The target is a bacterial MerR family DNA-binding transcriptional regulator.

Target sequence: MSEVLFMKKERYYSAEKAAQFLGISKQTLIRYENKKVFPKPRRNALNGWREYTEEEIRKLKTIMGRAR

Starting binder: PLSEKDKERIKKILLKVRKEHPPVELEEKEIEEIVEATASLVERIINLGESPEAIIASIFPGEDPDEKDAADMMRKLYEETFKEFGLL

Co-folded model of the target and the binder:
Amino acid sequence: MSEVLFMKKERYYSAEKAAQFLGISKQTLIRYENKKVFPKPRRNALNGWREYTEEEIRKLKTIMGRAR
Amino acid sequence: PLSEKDKERIKKILLKVRKEHPPVELEEKEIEEIVEATASLVERIINLGESPEAIIASIFPGEDPDEKDAADMMRKLYEETFKEFGLL
């Protein structure tokens, strides 16, 4: 379905920026992913680095608010 | 433009390189995205005469220990792919 790529040009944030939005350190963000408190992140198709959409960050905020 | 057969060659390299770089895990969707992006890099080198070394350097914005395993995997993918296509 190429329509999804055409309809969305999503802004992606680094792990540093995502952690900043969540009010935690990058190390804490990665620890939560390793402990499976957070889901496995998407990775940039060129350099393999973690990247996050605004929607994904909002979902992470929700997870944190529920103390999962 | 690279054929589907050429993209299968890239995919085989990616799957080999991934096995060489635990703990990096990739979903099928991510594998497809990486193969397409890598094919596009090959096309840029062939069609536009871009430097393989310059392209690789531009992709990695710096050093990050938390991303090293994934970055190393992607570097190896590009090196082997470009060699496979006679570009390195």

Nothing here has been assayed; the structures and all effects on binding are a model's predictions.

## Design 1: p.Met74Phe

The starting binder is the first reference. Its Met74, in helix 4, rests against target Leu46 and Asn47. Changing it to phenylalanine is predicted to be neutral, so the reference stays. The ring keeps those contacts and also reaches target Ala45 and Gly48, but methionine apparently covers this target loop well enough already.

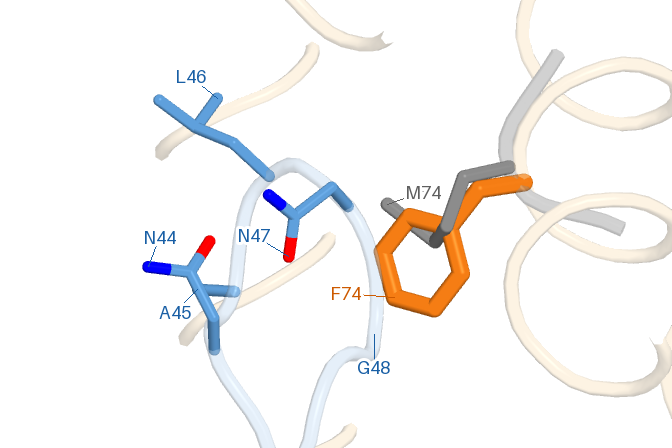
Close-up of p.Met74Phe, with the old side chain in gray, the new one in orange and target residues Asn44 to Gly48 in blue. Throughout, dashed lines are the polar contacts of just the one model drawn; only those that persist from model to model count as bonds in the text.

## Design 2: p.Glu30Asp/p.Glu67Ile

Binder Glu30, in helix 2, hydrogen-bonds to the backbone of target Arg43. Binder Glu67, in a loop, forms salt bridges with target Arg43 and Arg50, lies against Trp49 and Arg50, and hydrogen-bonds to the Arg50 backbone.

Together, the substitutions are predicted to weaken binding greatly and are dropped. The model can no longer place the binder reliably. Isoleucine has no carboxylate to offer the arginines, and aspartate has less reach than glutamate, but this design cannot separate the two effects.

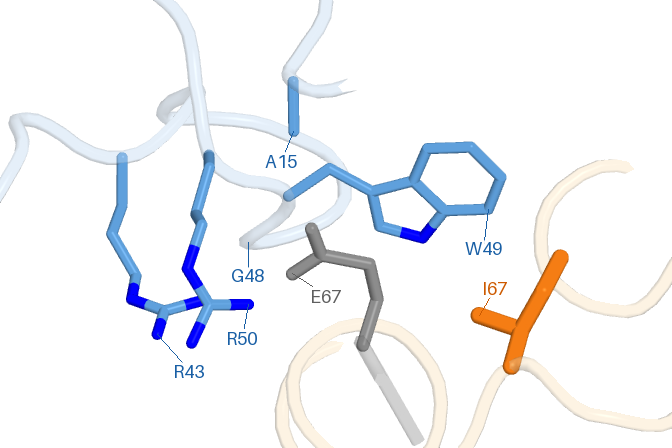
The p.Glu67Ile substitution, laid onto the earlier design's pose, with target Arg43, Trp49 and Arg50.

## Design 3: p.Pro23Ala/p.Arg75Lys

Binder Pro23 sits in a loop and Arg75 in helix 4, and neither is in consistent contact with the target. This pair is expected to enhance affinity and becomes the reference.

Ala23 and Lys75 make no lasting contact either, so contacts do not explain the gain. Removing the proline might let its loop settle more comfortably, though either substitution could be responsible.

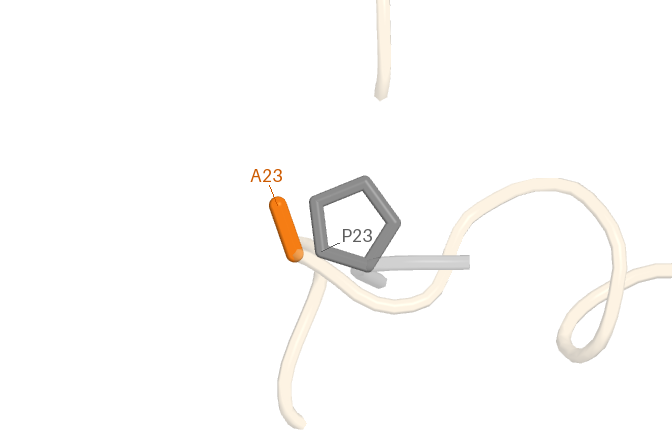
The p.Pro23Ala substitution, with no target residue near enough to draw.

## Design 4: p.Met74Phe

Phenylalanine is now tried in the binder carrying Ala23 and Lys75, where Met74 still touches target Leu46 and Asn47. Predicted affinity is essentially unchanged, and methionine stays. The ring again spans target Ala45 to Gly48, and binder Ala37 now meets target Leu46. A longer list of contacts does not necessarily make a better design.

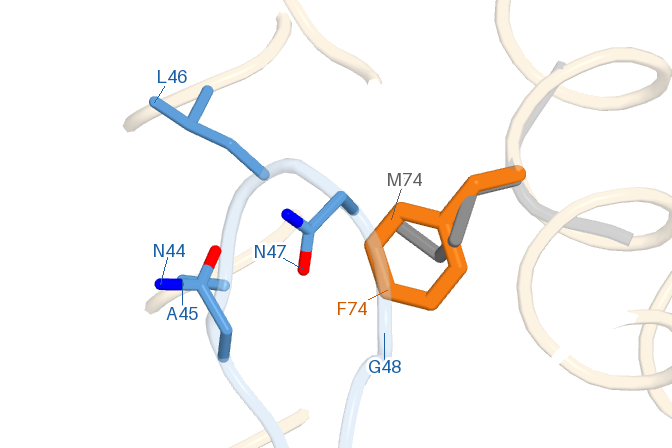
The p.Met74Phe substitution beside target Asn44, Ala45, Leu46, Asn47 and Gly48.

## Design 5: p.Glu67Phe

Here an aromatic ring replaces the binder loop glutamate that pairs with target Arg43 and Arg50 and leans on Trp49. By the model, this design is far less likely to bind, and it is discarded.

No dependable binding pose emerges. Phenylalanine can in principle stack with tryptophan or arginine, but it cannot form salt bridges or accept the hydrogen bond from the target backbone. Since this is the only substitution, it suggests that the site relies on those polar interactions.

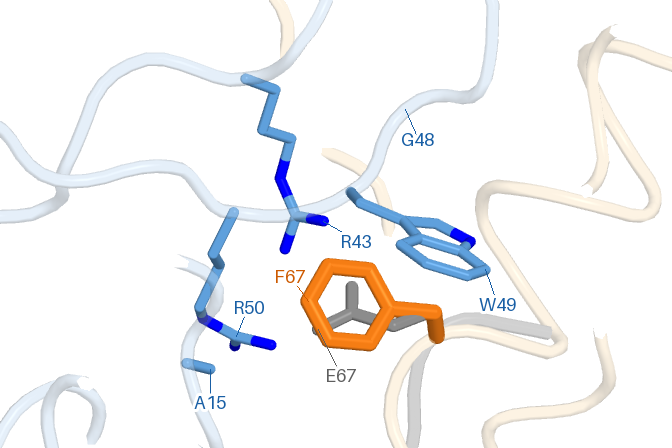
The p.Glu67Phe substitution with target Ala15, Arg43, Gly48, Trp49 and Arg50.

## Design 6: p.Asp64Thr/p.Ala70Pro

Binder Asp64, in the same loop as Glu67, makes a salt bridge with target Lys26 and touches Trp49. Binder Ala70, in helix 4, sits against target Gly48. The combination is predicted to be strongly deleterious and is not kept.

The binder's placement becomes uncertain. Threonine gives up the charge that pairs with the lysine, while proline lacks a backbone NH and may distort the helix where it approaches the target. Either or both could account for the result.

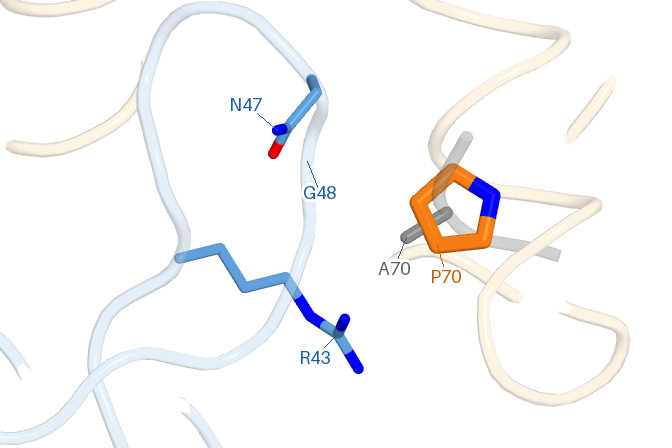
The p.Ala70Pro substitution with target Arg43, Asn47 and Gly48.

## Design 7: p.Pro61Lys

Binder Pro61 lies in the loop just after helix 3 and has no persistent partner on the target. Lysine here is predicted to strengthen binding, and it joins Ala23 and Lys75 in the reference.

Lys61 finds no steady partner either, so the effect looks indirect. One possibility is that releasing proline's backbone constraint helps the loop present binder Asp64, Asp66 and Glu67 to the target.

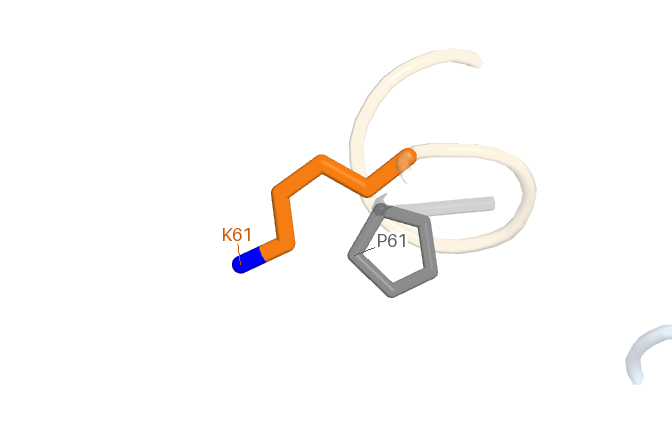
The p.Pro61Lys substitution, with no target residue within drawing range.

## Design 8: p.Glu27Trp

In the current reference, binder loop residue Glu27 lies along target Lys40 and forms a salt bridge with it. Tryptophan is expected to leave affinity about where it is, so the reference holds.

Trp27 still lies against that lysine and hydrogen-bonds to its backbone, while binder Glu30 gains contact with target Arg42 and Arg43. These interactions may offset the lost salt bridge, or the bridge may contribute little in the first place.

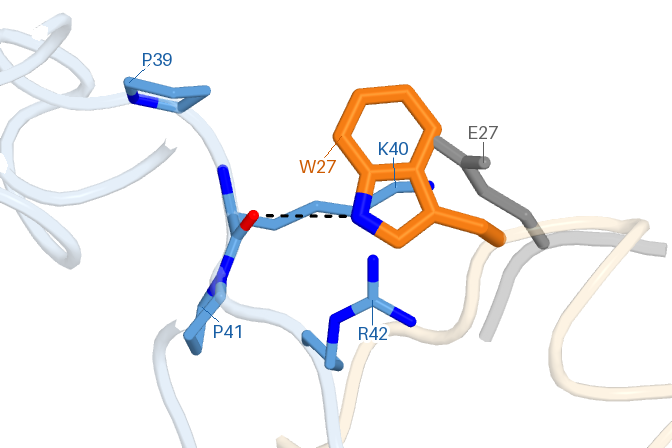
The p.Glu27Trp substitution beside target Pro39, Lys40, Pro41 and Arg42.

## Design 9: p.Lys61Ala/p.Lys76Glu

Neither binder Lys61, in the loop, nor Lys76, in helix 4, regularly touches the target. The model finds this design about as likely to bind as the reference, and both lysines stay.

The new residues also remain out of steady contact. Unless the two effects cancel, alanine serves as well as lysine at position 61, which suggests that the gain in design 7 comes from losing proline more than from adding a positive charge.

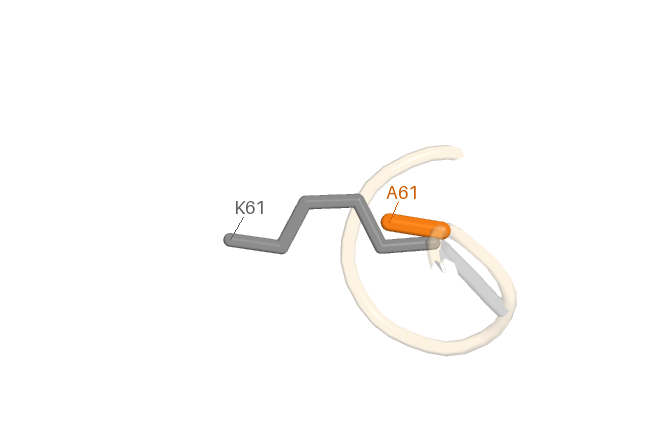
The p.Lys61Ala substitution, with no target residue close enough to show.

## Design 10: p.Glu33Lys/p.Glu67Lys

Both substitutions reverse a charge. Binder Glu33, in helix 2, only grazes target Ala45, whereas Glu67 engages target Arg43, Trp49 and Arg50. The pair is expected to reduce affinity sharply and is dropped.

The model settles on no convincing complex. A lysine facing the target's arginines probably turns attraction into repulsion. That fits the earlier sensitivity of position 67, although a contribution from binder Lys33 cannot be excluded.

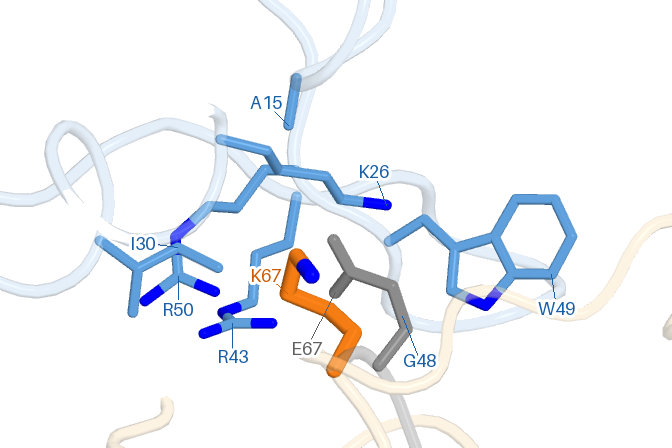
The p.Glu67Lys substitution with target residues including Lys26, Arg43, Trp49 and Arg50.

## Design 11: p.Glu25Lys/p.Ile34Leu

Binder loop residue Glu25 forms a salt bridge with target Lys36 and rests on target Lys40, to which its backbone also hydrogen-bonds. Binder Ile34, in helix 2, contacts target Ala45. This design is predicted to weaken binding severely, leaving the reference as it is.

There is no trustworthy pose from which to read new contacts. Binder Lys25 would bring positive charge toward the target's lysines, and leucine's different branching could spoil the fit at target Ala45. Neither substitution is tested alone, so the cause remains open.

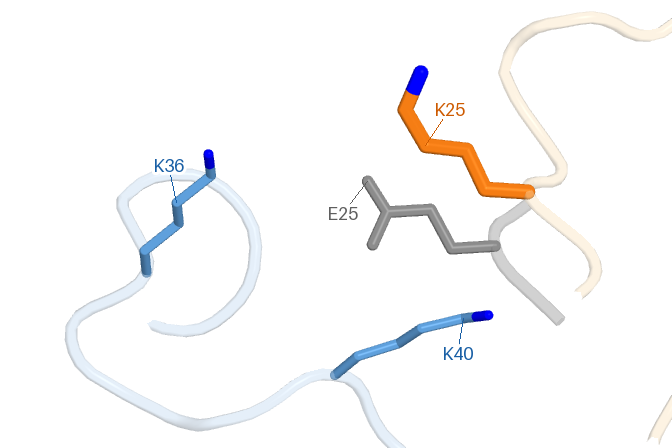
The p.Glu25Lys substitution with target Lys36 and Lys40.

## Design 12: p.Gly62Leu

Binder Gly62, in the loop after helix 3, makes only glancing contact with target Trp49. The change to leucine is predicted to be neutral and is not carried forward. Leu62 does settle against the tryptophan, but the added hydrophobic contact may be balanced by the loss of glycine's backbone freedom.

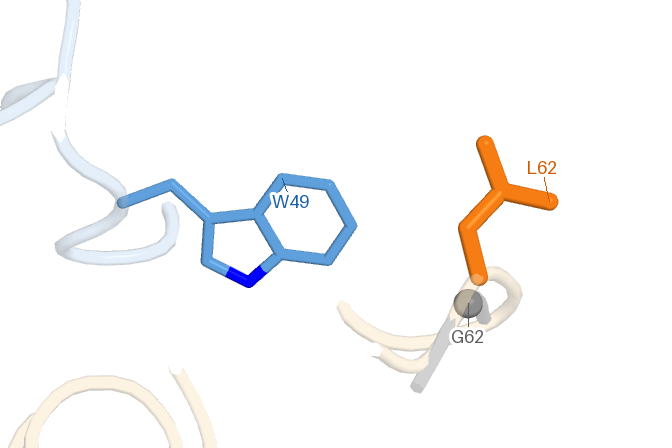
The p.Gly62Leu substitution next to target Trp49.

## Design 13: p.Asp66Gly

Binder loop residue Asp66 touches target Lys26 and Ile30, forms a salt bridge with that lysine, and hydrogen-bonds through its own backbone to target Arg50. Removing the side chain is expected to reduce affinity greatly, so aspartate stays.

Gly66 keeps the backbone hydrogen bond, and binder Val24 picks up target Arg43, but the contacts from position 66 to target Lys26 and Ile30 vanish. The side chain's charge and packing therefore seem to be what matter, though glycine may also make the loop too flexible.

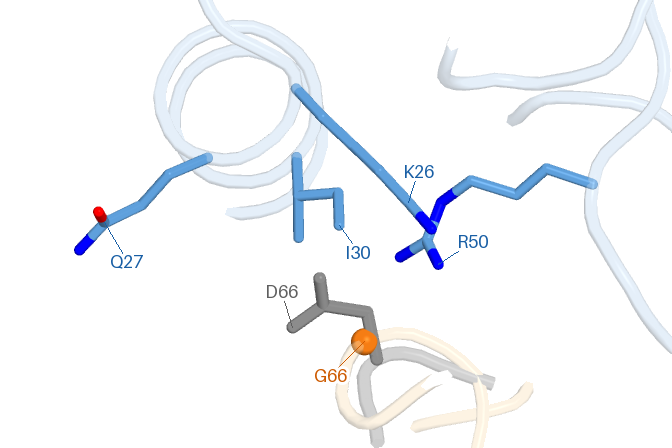
The p.Asp66Gly substitution with target Lys26, Gln27, Ile30 and Arg50.

## Design 14: p.Glu67Thr

A small polar side chain now replaces binder Glu67 at its site by target Arg43, Trp49 and Arg50. The substitution is predicted to be highly deleterious and is rejected.

Again the binder has no well-defined position on the target. Threonine can form hydrogen bonds, but it is short and uncharged. Taken with the isoleucine, phenylalanine and lysine designs, this points to a need for negative charge that reaches the arginines.

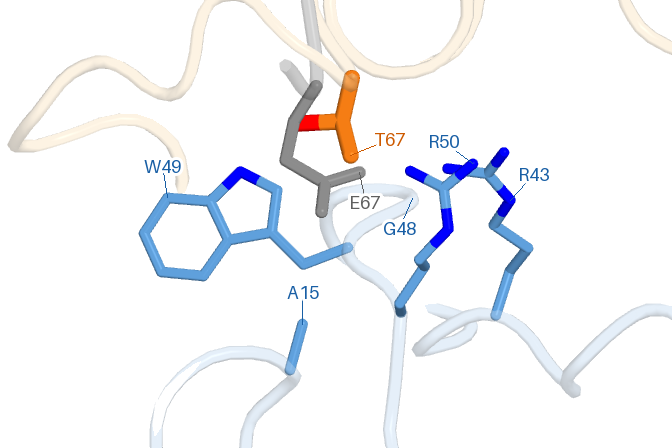
The p.Glu67Thr substitution with target Arg43, Gly48, Trp49 and Arg50.

## Design 15: p.Ala71Ser

Binder Ala71, in helix 4, just brushes target Asn47 and Trp49. Serine is predicted to be beneficial, and this design becomes the reference.

Ser71 hydrogen-bonds to target Trp49, plausibly because its hydroxyl can accept a bond from the indole NH while adding little bulk. The surroundings shift too: binder Phe60 and Glu63 now touch that tryptophan, and binder Val24 meets target Arg43. Binder Asp64 leaves the tryptophan, and Asp66 loses its backbone bond to target Arg50. The gain may reflect this rearrangement as well as the new hydrogen bond.

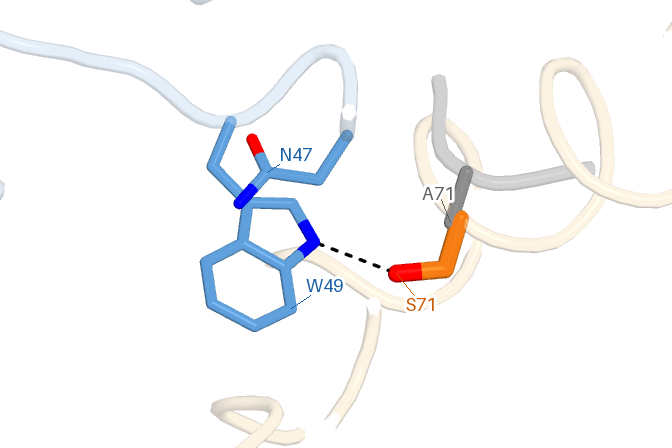
The p.Ala71Ser substitution beside target Asn47 and Trp49.

## Design 16: p.Glu30Asp/p.Asp66His

In this reference, binder Glu30 forms a salt bridge with target Lys40 and bonds to the backbone of Arg43. Binder Asp66 pairs with target Lys26 and touches target Ile30. By the model, the double substitution is less likely to bind, and it is not kept.

Binder Asp30 hardly reaches target Arg43, His66 retains only the contact with target Ile30, and binder Phe60 comes away from target Trp49. Both substituted positions lose a salt bridge, so either could contribute. The complex does survive with Asp30, which hints that p.Glu67Ile is the larger problem in design 2, although the backgrounds differ.

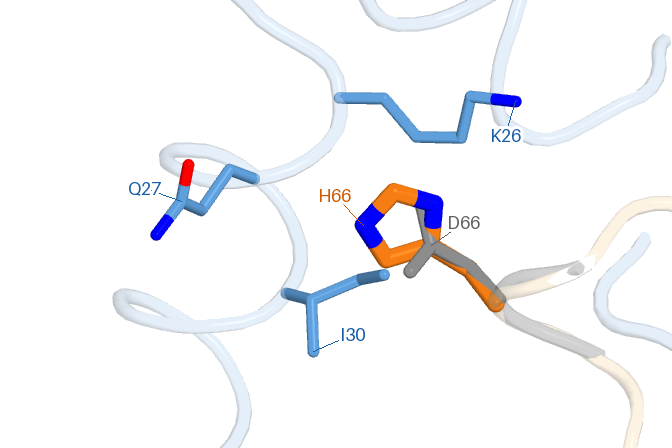
The p.Asp66His substitution with target Lys26, Gln27 and Ile30.

## The final binder and what the target favors

The best binder is design 15, which carries p.Pro23Ala/p.Pro61Lys/p.Ala71Ser/p.Arg75Lys. By the model, it is far more likely to bind than the starting binder, and its interface is predicted with confidence.

Final binder: PLSEKDKERIKKILLKVRKEHPAVELEEKEIEEIVEATASLVERIINLGESPEAIIASIFKGEDPDEKDASDMMKKLYEETFKEFGLL

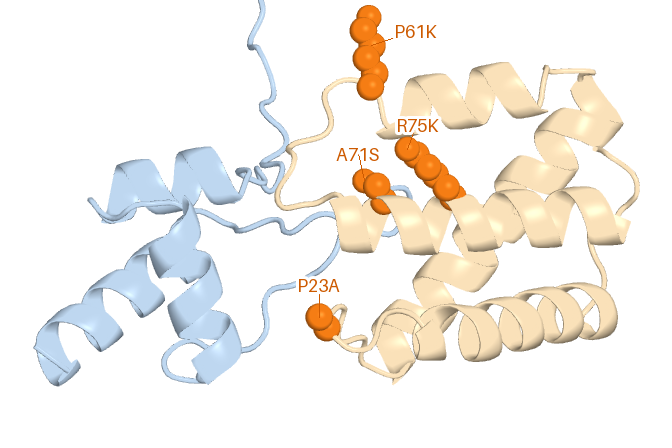
The whole final complex, with the target in pale blue, the binder in pale orange and the side chains that differ from the start as orange spheres.

The predictions favor acidic side chains facing this target's lysines and arginines. The clearest cases are binder Glu67, against target Arg43 and Arg50, and binder Asp66, against target Lys26. Binder Glu25, Glu30 and Asp64 also look worth keeping, though the evidence comes only from paired substitutions and Asp64 sits near the like-charged target Glu16. Binder Glu27 is more forgiving and tolerates tryptophan.

Along the target loop from Ala45 to Trp49, the modelled binder supplies hydrophobic side chains at Ile34, Leu41, Ile59, Phe60 and Met74, a small Ala70 against target Gly48, and a hydrogen bond from Tyr78 to the backbone of target Leu46. A small hydrogen-bonding serine is favored at binder position 71, whereas extra bulk at 62 or 74 brings no predicted benefit.

Away from direct contact, the predictions favor replacing proline at binder position 61 and possibly at 23. They argue most clearly against removing the carboxylates at 66 and 67. With less certainty, they also argue against a lysine at 25, a shorter acid at 30 and a proline at 70.